The target was a TNase-like domain-containing protein from an unclassified Synechococcus, with this sequence: MLIAALASVLIASCYDGDTCTTSAGEKIRLACINTPEMRGKRADPVPAKAARDYLWSLVVGRQVSLRRITRDRYSRTVGELFLNGSNVQQQMVASGHAAIYWKYAHQCPWTR

The starting design was this 90-residue minibinder: MSEVEKQAEALEALIEALEKADDDDARKIAVLLKRLLEMLRSGKESPATIIELARVIMKRLKKSDMKSKKIKKKIEKFIKKVLKWFKKQQ

Predicted complex (target, then binder):
């Protein structure tokens, strides 16, 4: 049985509570979660900023393990981030900043 | 005192100054500086990794709308010194 090695990436910034960019310029959409919108008609900027700031404090400037699942229509990598073995998406939900995005929850075993 | 220890002490002072500012850009930069401090103190990171983080910090600094231009310039100067020193270690 082979266990695929997870790539390590350095997180340079996060635009919101579910989207970050690596030092190499790769845009990562955090799988299986959704956070409040920063912009647009349905924007909710106070909780959106809180979610982004929490994610920023958690991952930015750190090397994290990235499980790449797929690419979306906006050329983002849909994936899971792990920091010291902990699932970042789970931490975002546990903190109350994110909700499970049930349409895509099958991509993430921990949602079950 | 080693160069890395001098860098760590200078970095602590910069982080403290940024955390006292009520400024979103200052807070974001402080997080990055704390990561750099962690790397310097651990001694386990390669020069390449430290250079990568320093470049991330510099890019963020240049885009920032930080209220204190004096502090911004101090950090830019510091990061340039870190980059120069660690490039020699490669």
């Amino acid at each position: 049985m082979l266990i695929a090695a997870l790539a390590s990436v350095l997180i340079a910034s996060c635009y919101d509570g579910d989207t970050c960019t690596t030092s190499a310029g790769e845009k990562i959409r955090l799988a299986c979660i959704n956070t409040p919108e920063m912009r647009g008609k349905r924007a909710d900027p106070v909780p959106a900023k809180a979610a982004r700031d929490y994610l920023w404090s958690l991952v930015v400037g750190r090397q994290v393990s990235l499980r790449r699942i797929t690419r979306d229509r906006y050329s983002r990598t849909v994936g899971e981030l792990f920091l010291n073995g902990s699932n970042v998406q789970q931490q975002m939900v546990a903190s109350g900043h994110a909700a499970i995005y049930w349409k895509y929850a099958h991509q993430c075993p921990w949602t079950r | 005192m080693s160069e890395v220890e001098k860098q760590a002490e200078a970095l602590e002072a910069l982080i403290e100054a940024l955390e006292k500012a009520d400024d979103d850009d200052a807070r974001k930069i402080a997080v990055l500086l704390k990561r750099l401090l962690e790397m310097l103190r651990s001694g386990k990171e390669s020069p390449a990794t430290i250079i990568e983080l320093a470049r991330v910090i510099m890019k963020r600094l240049k885009k920032s709308d930080m209220k204190s231009k004096k502090i911004k310039k101090k950090i830019e100067k510091f990061i340039k010194k870190v980059l120069k020193w660690f490039k020699k270690q490669q």

Every structure and binding effect described here was computed, and none was measured.

We begin with Arg35Trp and Arg60Lys, made together. According to the prediction, this variant bound far worse than the starting design. In the binder's second helix, Arg35 had hydrogen-bonded to the backbone of target Ser57 and Val60, while Arg60, in the third, had leaned on target Trp56. Tryptophan cannot reproduce arginine's hydrogen bonding, which may have mattered, but the variant could not be placed reliably on the target. The start remained the working design.

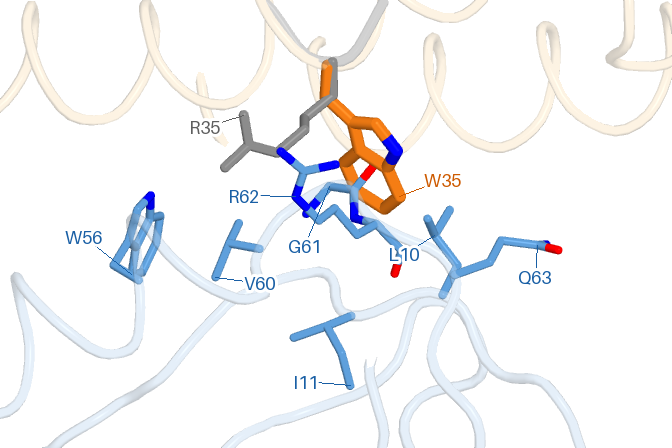
Arg35Trp is overlaid on the earlier pose near target Val60, Gly61 and Arg62, with the old side chain gray, the new one orange and target residues blue. These views use one predicted model apiece and draw its polar contacts as dashes; a bond that most other predictions lack is treated as absent in the text.

The next round tried Lys28Arg, in the second helix. Edited this way, the binder was predicted to bind about as strongly as before. Both side chains lay against target Trp56, near the like charge of target Arg52, so one long, positive residue apparently stood in for another. Lysine stayed.

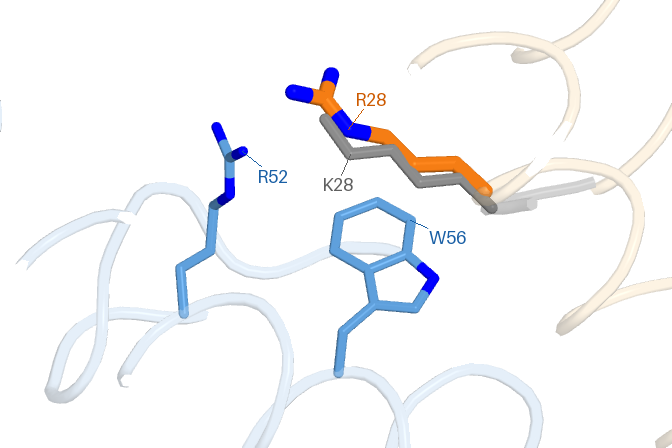
Lys28Arg is shown beside target Arg52 and Trp56.

Next door, the binder was altered by Arg27Phe. Its modelled grip tightened greatly. The arginine had made no lasting contact, whereas the phenylalanine settled against target Asp53 and Trp56. A flat, nonpolar ring can cover exposed surface without bringing a charge along, which probably explained the gain. Binder Lys28 also acquired a backbone hydrogen bond to Trp56. This became the working design.

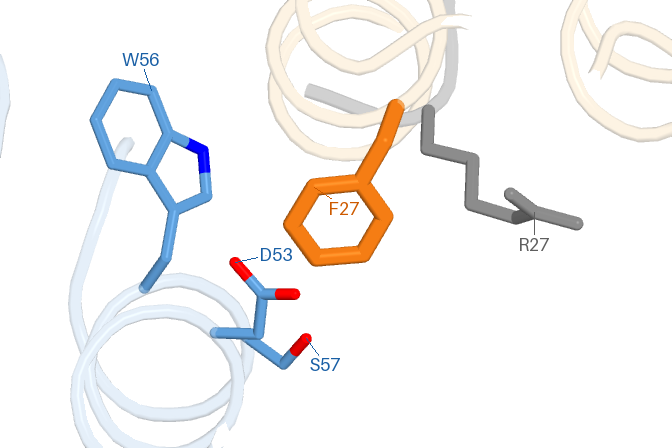
Arg27Phe is shown with target Asp53, Trp56 and Ser57.

With Arg35Thr and Thr49Ser, the binder was expected to bind far less tightly. Threonine at 35 only grazed target Val60, Gly61 and Arg62, and the hydrogen bonds to the target's backbone were gone. In the third helix, position 49 lost its faint touch on target Gln63, and binder Val56 left target Ser23. Threonine's short reach seems the likelier cause, though neither mutation was tested alone. Both were dropped.

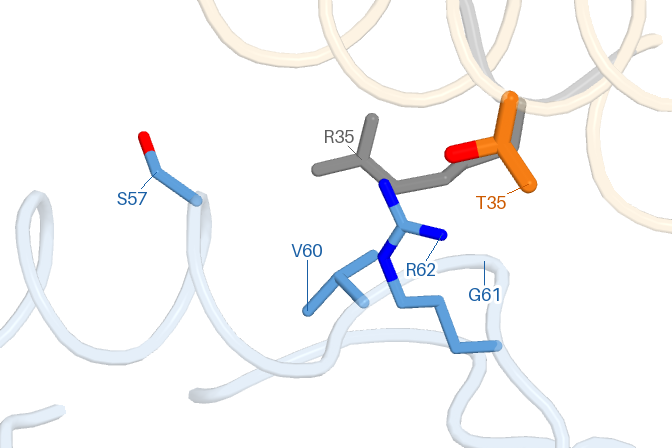
Arg35Thr is shown among target Ser57, Val60, Gly61 and Arg62.

Then came Lys28Thr, which by the prediction bound far worse than the working design. Threonine still met target Trp56, but the backbone hydrogen bond disappeared. A short side chain that branches close to the backbone is a poor helix former, and it may have shifted the local fit. Lysine was retained.

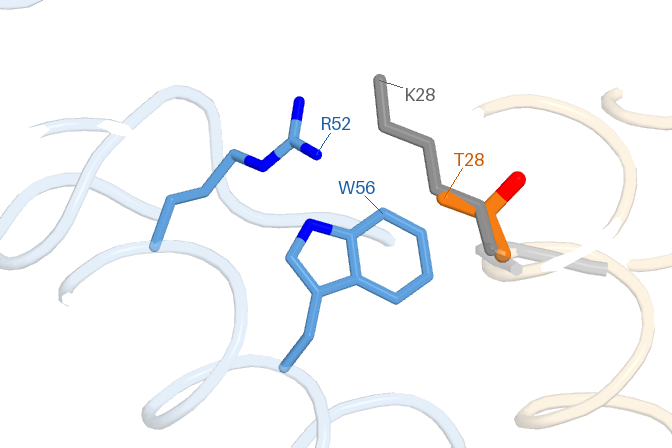
Lys28Thr appears next to target Arg52 and Trp56.

When Lys28Ser was combined with Leu53Tyr, computed binding was far weaker. Binder Lys28 had held target Trp56, and Leu53, in the third helix, had just brushed target Leu10 and Gly61. Serine may have been too small, or tyrosine too bulky, but no trustworthy bound arrangement emerged to tell us. Neither was kept.

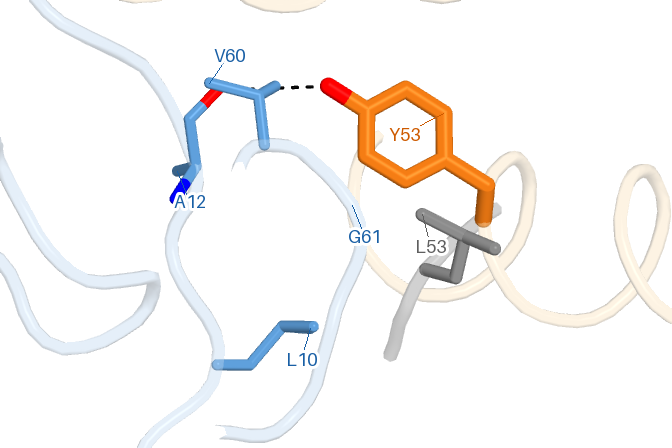
Leu53Tyr is shown with target Leu10, Ala12, Val60 and Gly61.

The following round introduced Phe27Tyr and Glu52Met. The predicted grip loosened. Tyrosine kept target Asp53 but lost Trp56. In the third helix, methionine still rested on target Leu10 and Ser23, but lacked the carboxylate that had hydrogen-bonded to that serine. Binder Lys28 also lost its hydrogen bond to Trp56, while Arg35 gained one to that residue's backbone. Either mutation could have been responsible, and both were set aside.

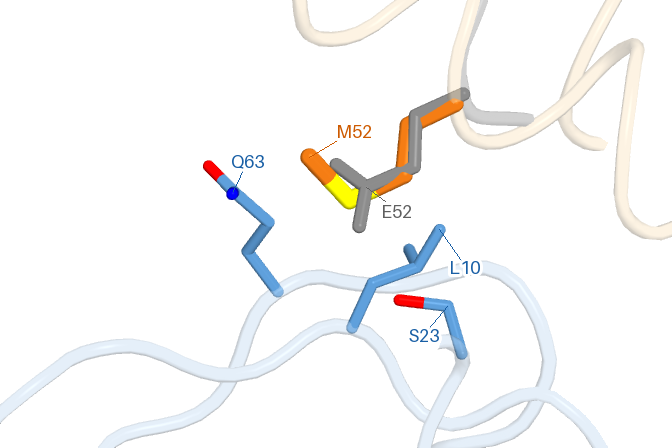
Glu52Met is shown near target Leu10, Ser23 and Gln63.

With Thr49Ile and Arg60Val, both in the third helix, tighter binding was expected. Isoleucine skimmed target Gln63 as threonine had, valine took over arginine's contact with target Trp56, and binder Phe27 slipped off that tryptophan. These contacts do not explain the gain. Both mutations made the surface more hydrophobic, which might have helped, but we cannot credit either separately. The pair joined Phe27 in the working design.

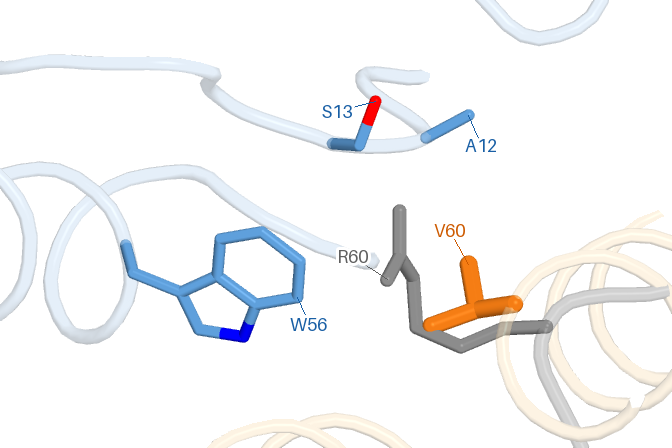
Arg60Val is shown with target Ala12, Ser13 and Trp56.

Next was Asp24Phe, in the second helix, and this variant was predicted to bind far worse. The aspartate had formed salt bridges with target Lys49 and Arg52. Phenylalanine traded them for packing against target Arg52 and Trp56. Although binder Phe27 regained Trp56, binder Val60 lost it, and Lys28 lost its hydrogen bond. This positive patch apparently needed an opposite charge more than a ring, so aspartate stayed.

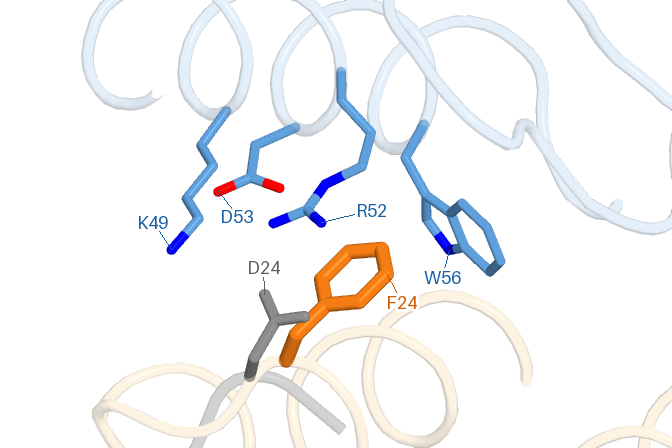
Asp24Phe appears among target Lys49, Arg52, Asp53 and Trp56.

When the binder was edited by Glu45Asp, it was computed to bind about as strongly. This loop position had no persistent contact with the target before or after, so shortening the acid presumably disturbed little. The change was not kept.

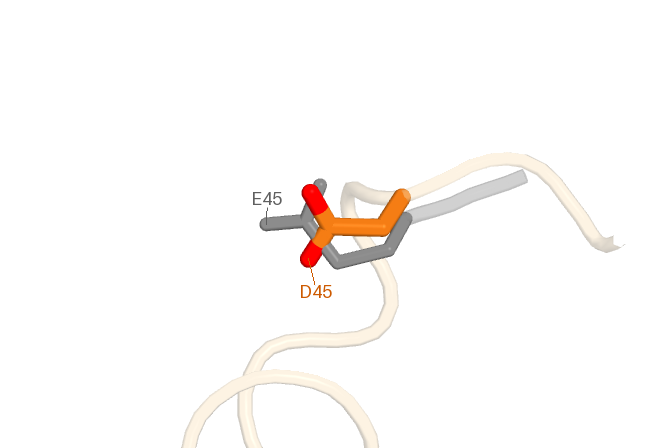
Glu45Asp is shown with no target residue close enough to draw.

Another round brought Ala8Met and Ile71Leu. The modelled grip stayed much as it was. These positions, in the binder's first and fourth helices, did not engage the target in either form, and the working design went on without the mutations.

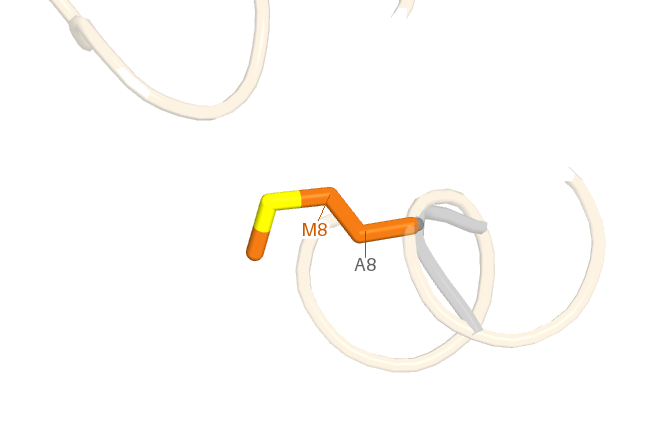
Ala8Met is shown without any target residue in drawing range.

With Val31Ala, in the second helix, the binder was expected to hold far less tightly. Valine had pressed against target Trp56, which alanine hardly reached. Binder Val60 also lost that tryptophan, and binder Arg35 lost its hydrogen bond to the backbone of target Val60. Valine's nonpolar bulk therefore seemed to support the neighbouring contacts as well as its own, and it was retained.

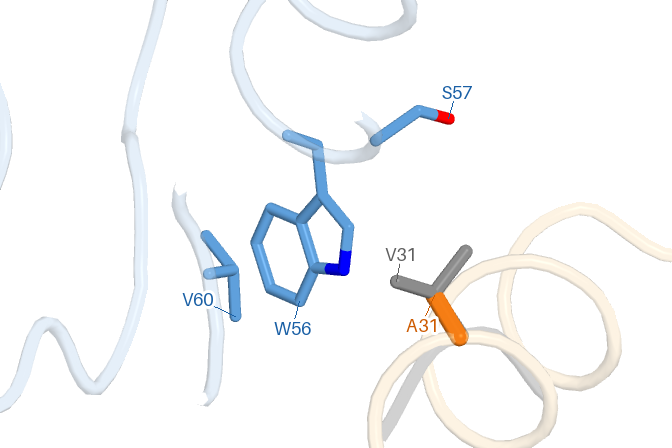
Val31Ala is shown facing target Trp56, Ser57 and Val60.

The Lys28Leu variant, according to the prediction, bound worse than the working design. Leucine lay against target Trp56 and Val60, but without the backbone hydrogen bond. Among other shifts, binder Val31 moved from target Trp56 to target Val60, and binder Glu52 lost its packing against target Ser23. Leucine's larger nonpolar surface and ease in a helix may explain why it cost less than threonine had, but it was not adopted.

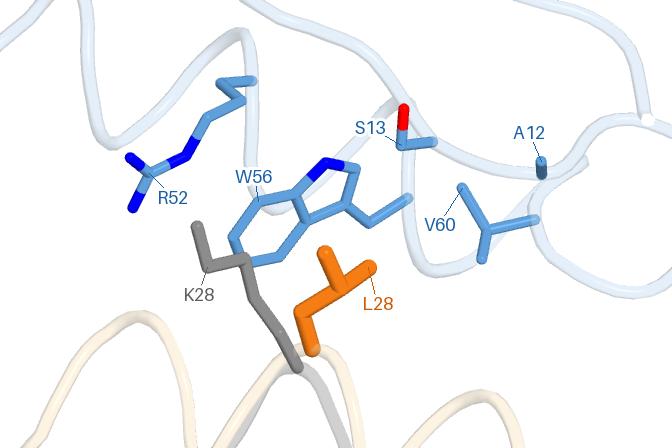
Lys28Leu is shown with target residues including Arg52, Trp56 and Val60.

Given Met1Asp, the binder was predicted to bind about as strongly as before. Its first residue had no settled contact with the target, whether nonpolar or acidic, and methionine remained.

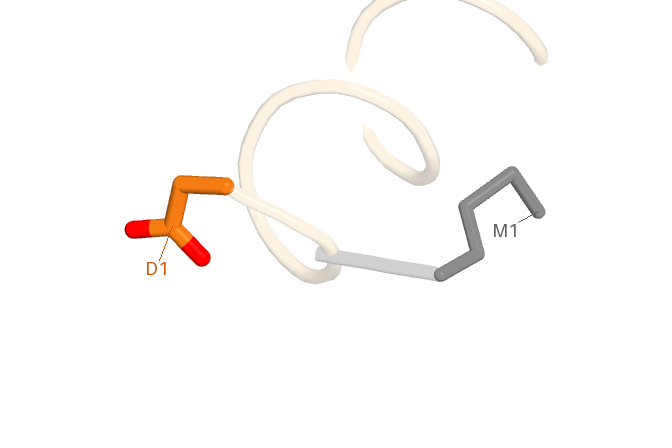
Met1Asp is shown with the old binder overlaid on the new pose and no target residue near enough to draw.

The binder was then altered by Phe27Arg, restoring the original residue. Its computed grip loosened. The ring's contact with target Asp53 vanished, and the arginine sat near target Lys49, positive beside positive. Lost packing and repulsion may both have contributed, in keeping with the earlier round in the opposite direction. Phenylalanine stayed.

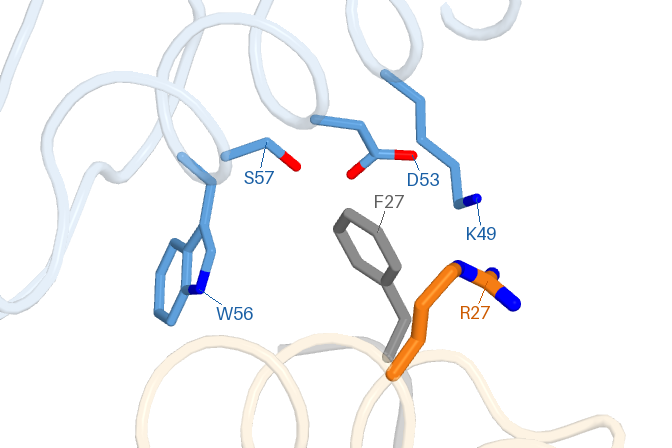
Phe27Arg appears with target Lys49, Asp53, Trp56 and Ser57.

With Lys28Gln and Glu38Ser, binding was expected to be far weaker. Glutamine still touched target Trp56 but lacked the backbone hydrogen bond. Farther along the second helix, the small, neutral serine gave up glutamate's salt bridge to target Arg62. Binder Val60 also left Trp56, and new contacts there from binder Leu32 and Arg35 evidently did not compensate. We cannot divide the cost between the mutations, and neither was kept.

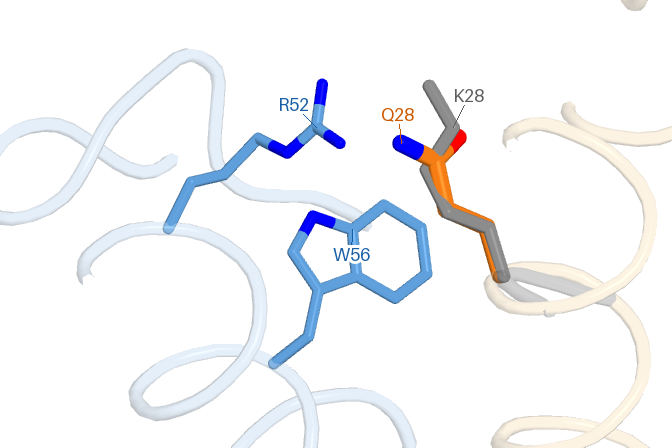
Lys28Gln is shown beside target Arg52 and Trp56.

Pairing Val31Ala with Glu38Ser gave a variant predicted to bind far worse. No dependable complex emerged, so its contacts are unknown. The mutations removed side chains that had met target Trp56 and Arg62, respectively. Since Val31Ala had been very costly alone, this round could not establish what Glu38 was worth.

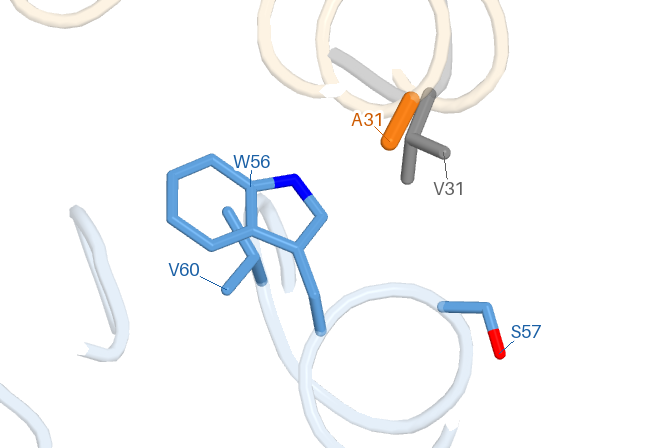
Val31Ala is shown near target Trp56, Ser57 and Val60.

The best design overall thus carried Arg27Phe, Thr49Ile and Arg60Val. It had a confidently modelled interface and was predicted to bind far better than the start. Its sequence was: MSEVEKQAEALEALIEALEKADDDDAFKIAVLLKRLLEMLRSGKESPAIIIELARVIMKVLKKSDMKSKKIKKKIEKFIKKVLKWFKKQQ

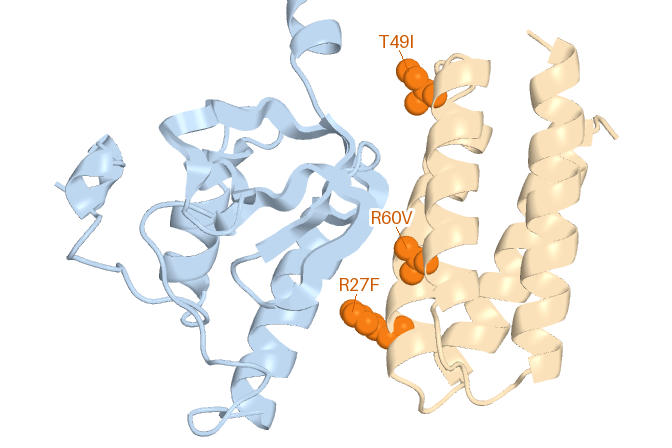
The whole final complex is shown with the target pale blue, the binder pale orange and the side chains changed from the start as orange spheres.

So what did this target want? The predictions favored a binder whose second and third helices gathered around target Trp56. That meant valine's nonpolar bulk at binder position 31, phenylalanine at 27 against target Asp53, and a long, positive side chain at 28, where arginine matched lysine in the starting design. Isoleucine at 49 and valine at 60 were favored as a pair. Binder Leu32 and Val56 supplied further packing, though neither was varied.

Around that centre, the predictions favored polar partners, most clearly an acid at binder position 24 facing target Lys49 and Arg52. Binder Arg35 bonded to the target's backbone, Glu38 to target Arg62 and Glu52 to target Ser23, and all seemed worth keeping, though they were changed only in paired mutations. The things to avoid were shrinking position 31, putting a shorter, neutral residue at 28, returning arginine to 27, and trading salt bridges or hydrogen bonds for nonpolar bulk. Mutations away from the interface left predicted binding essentially where it was.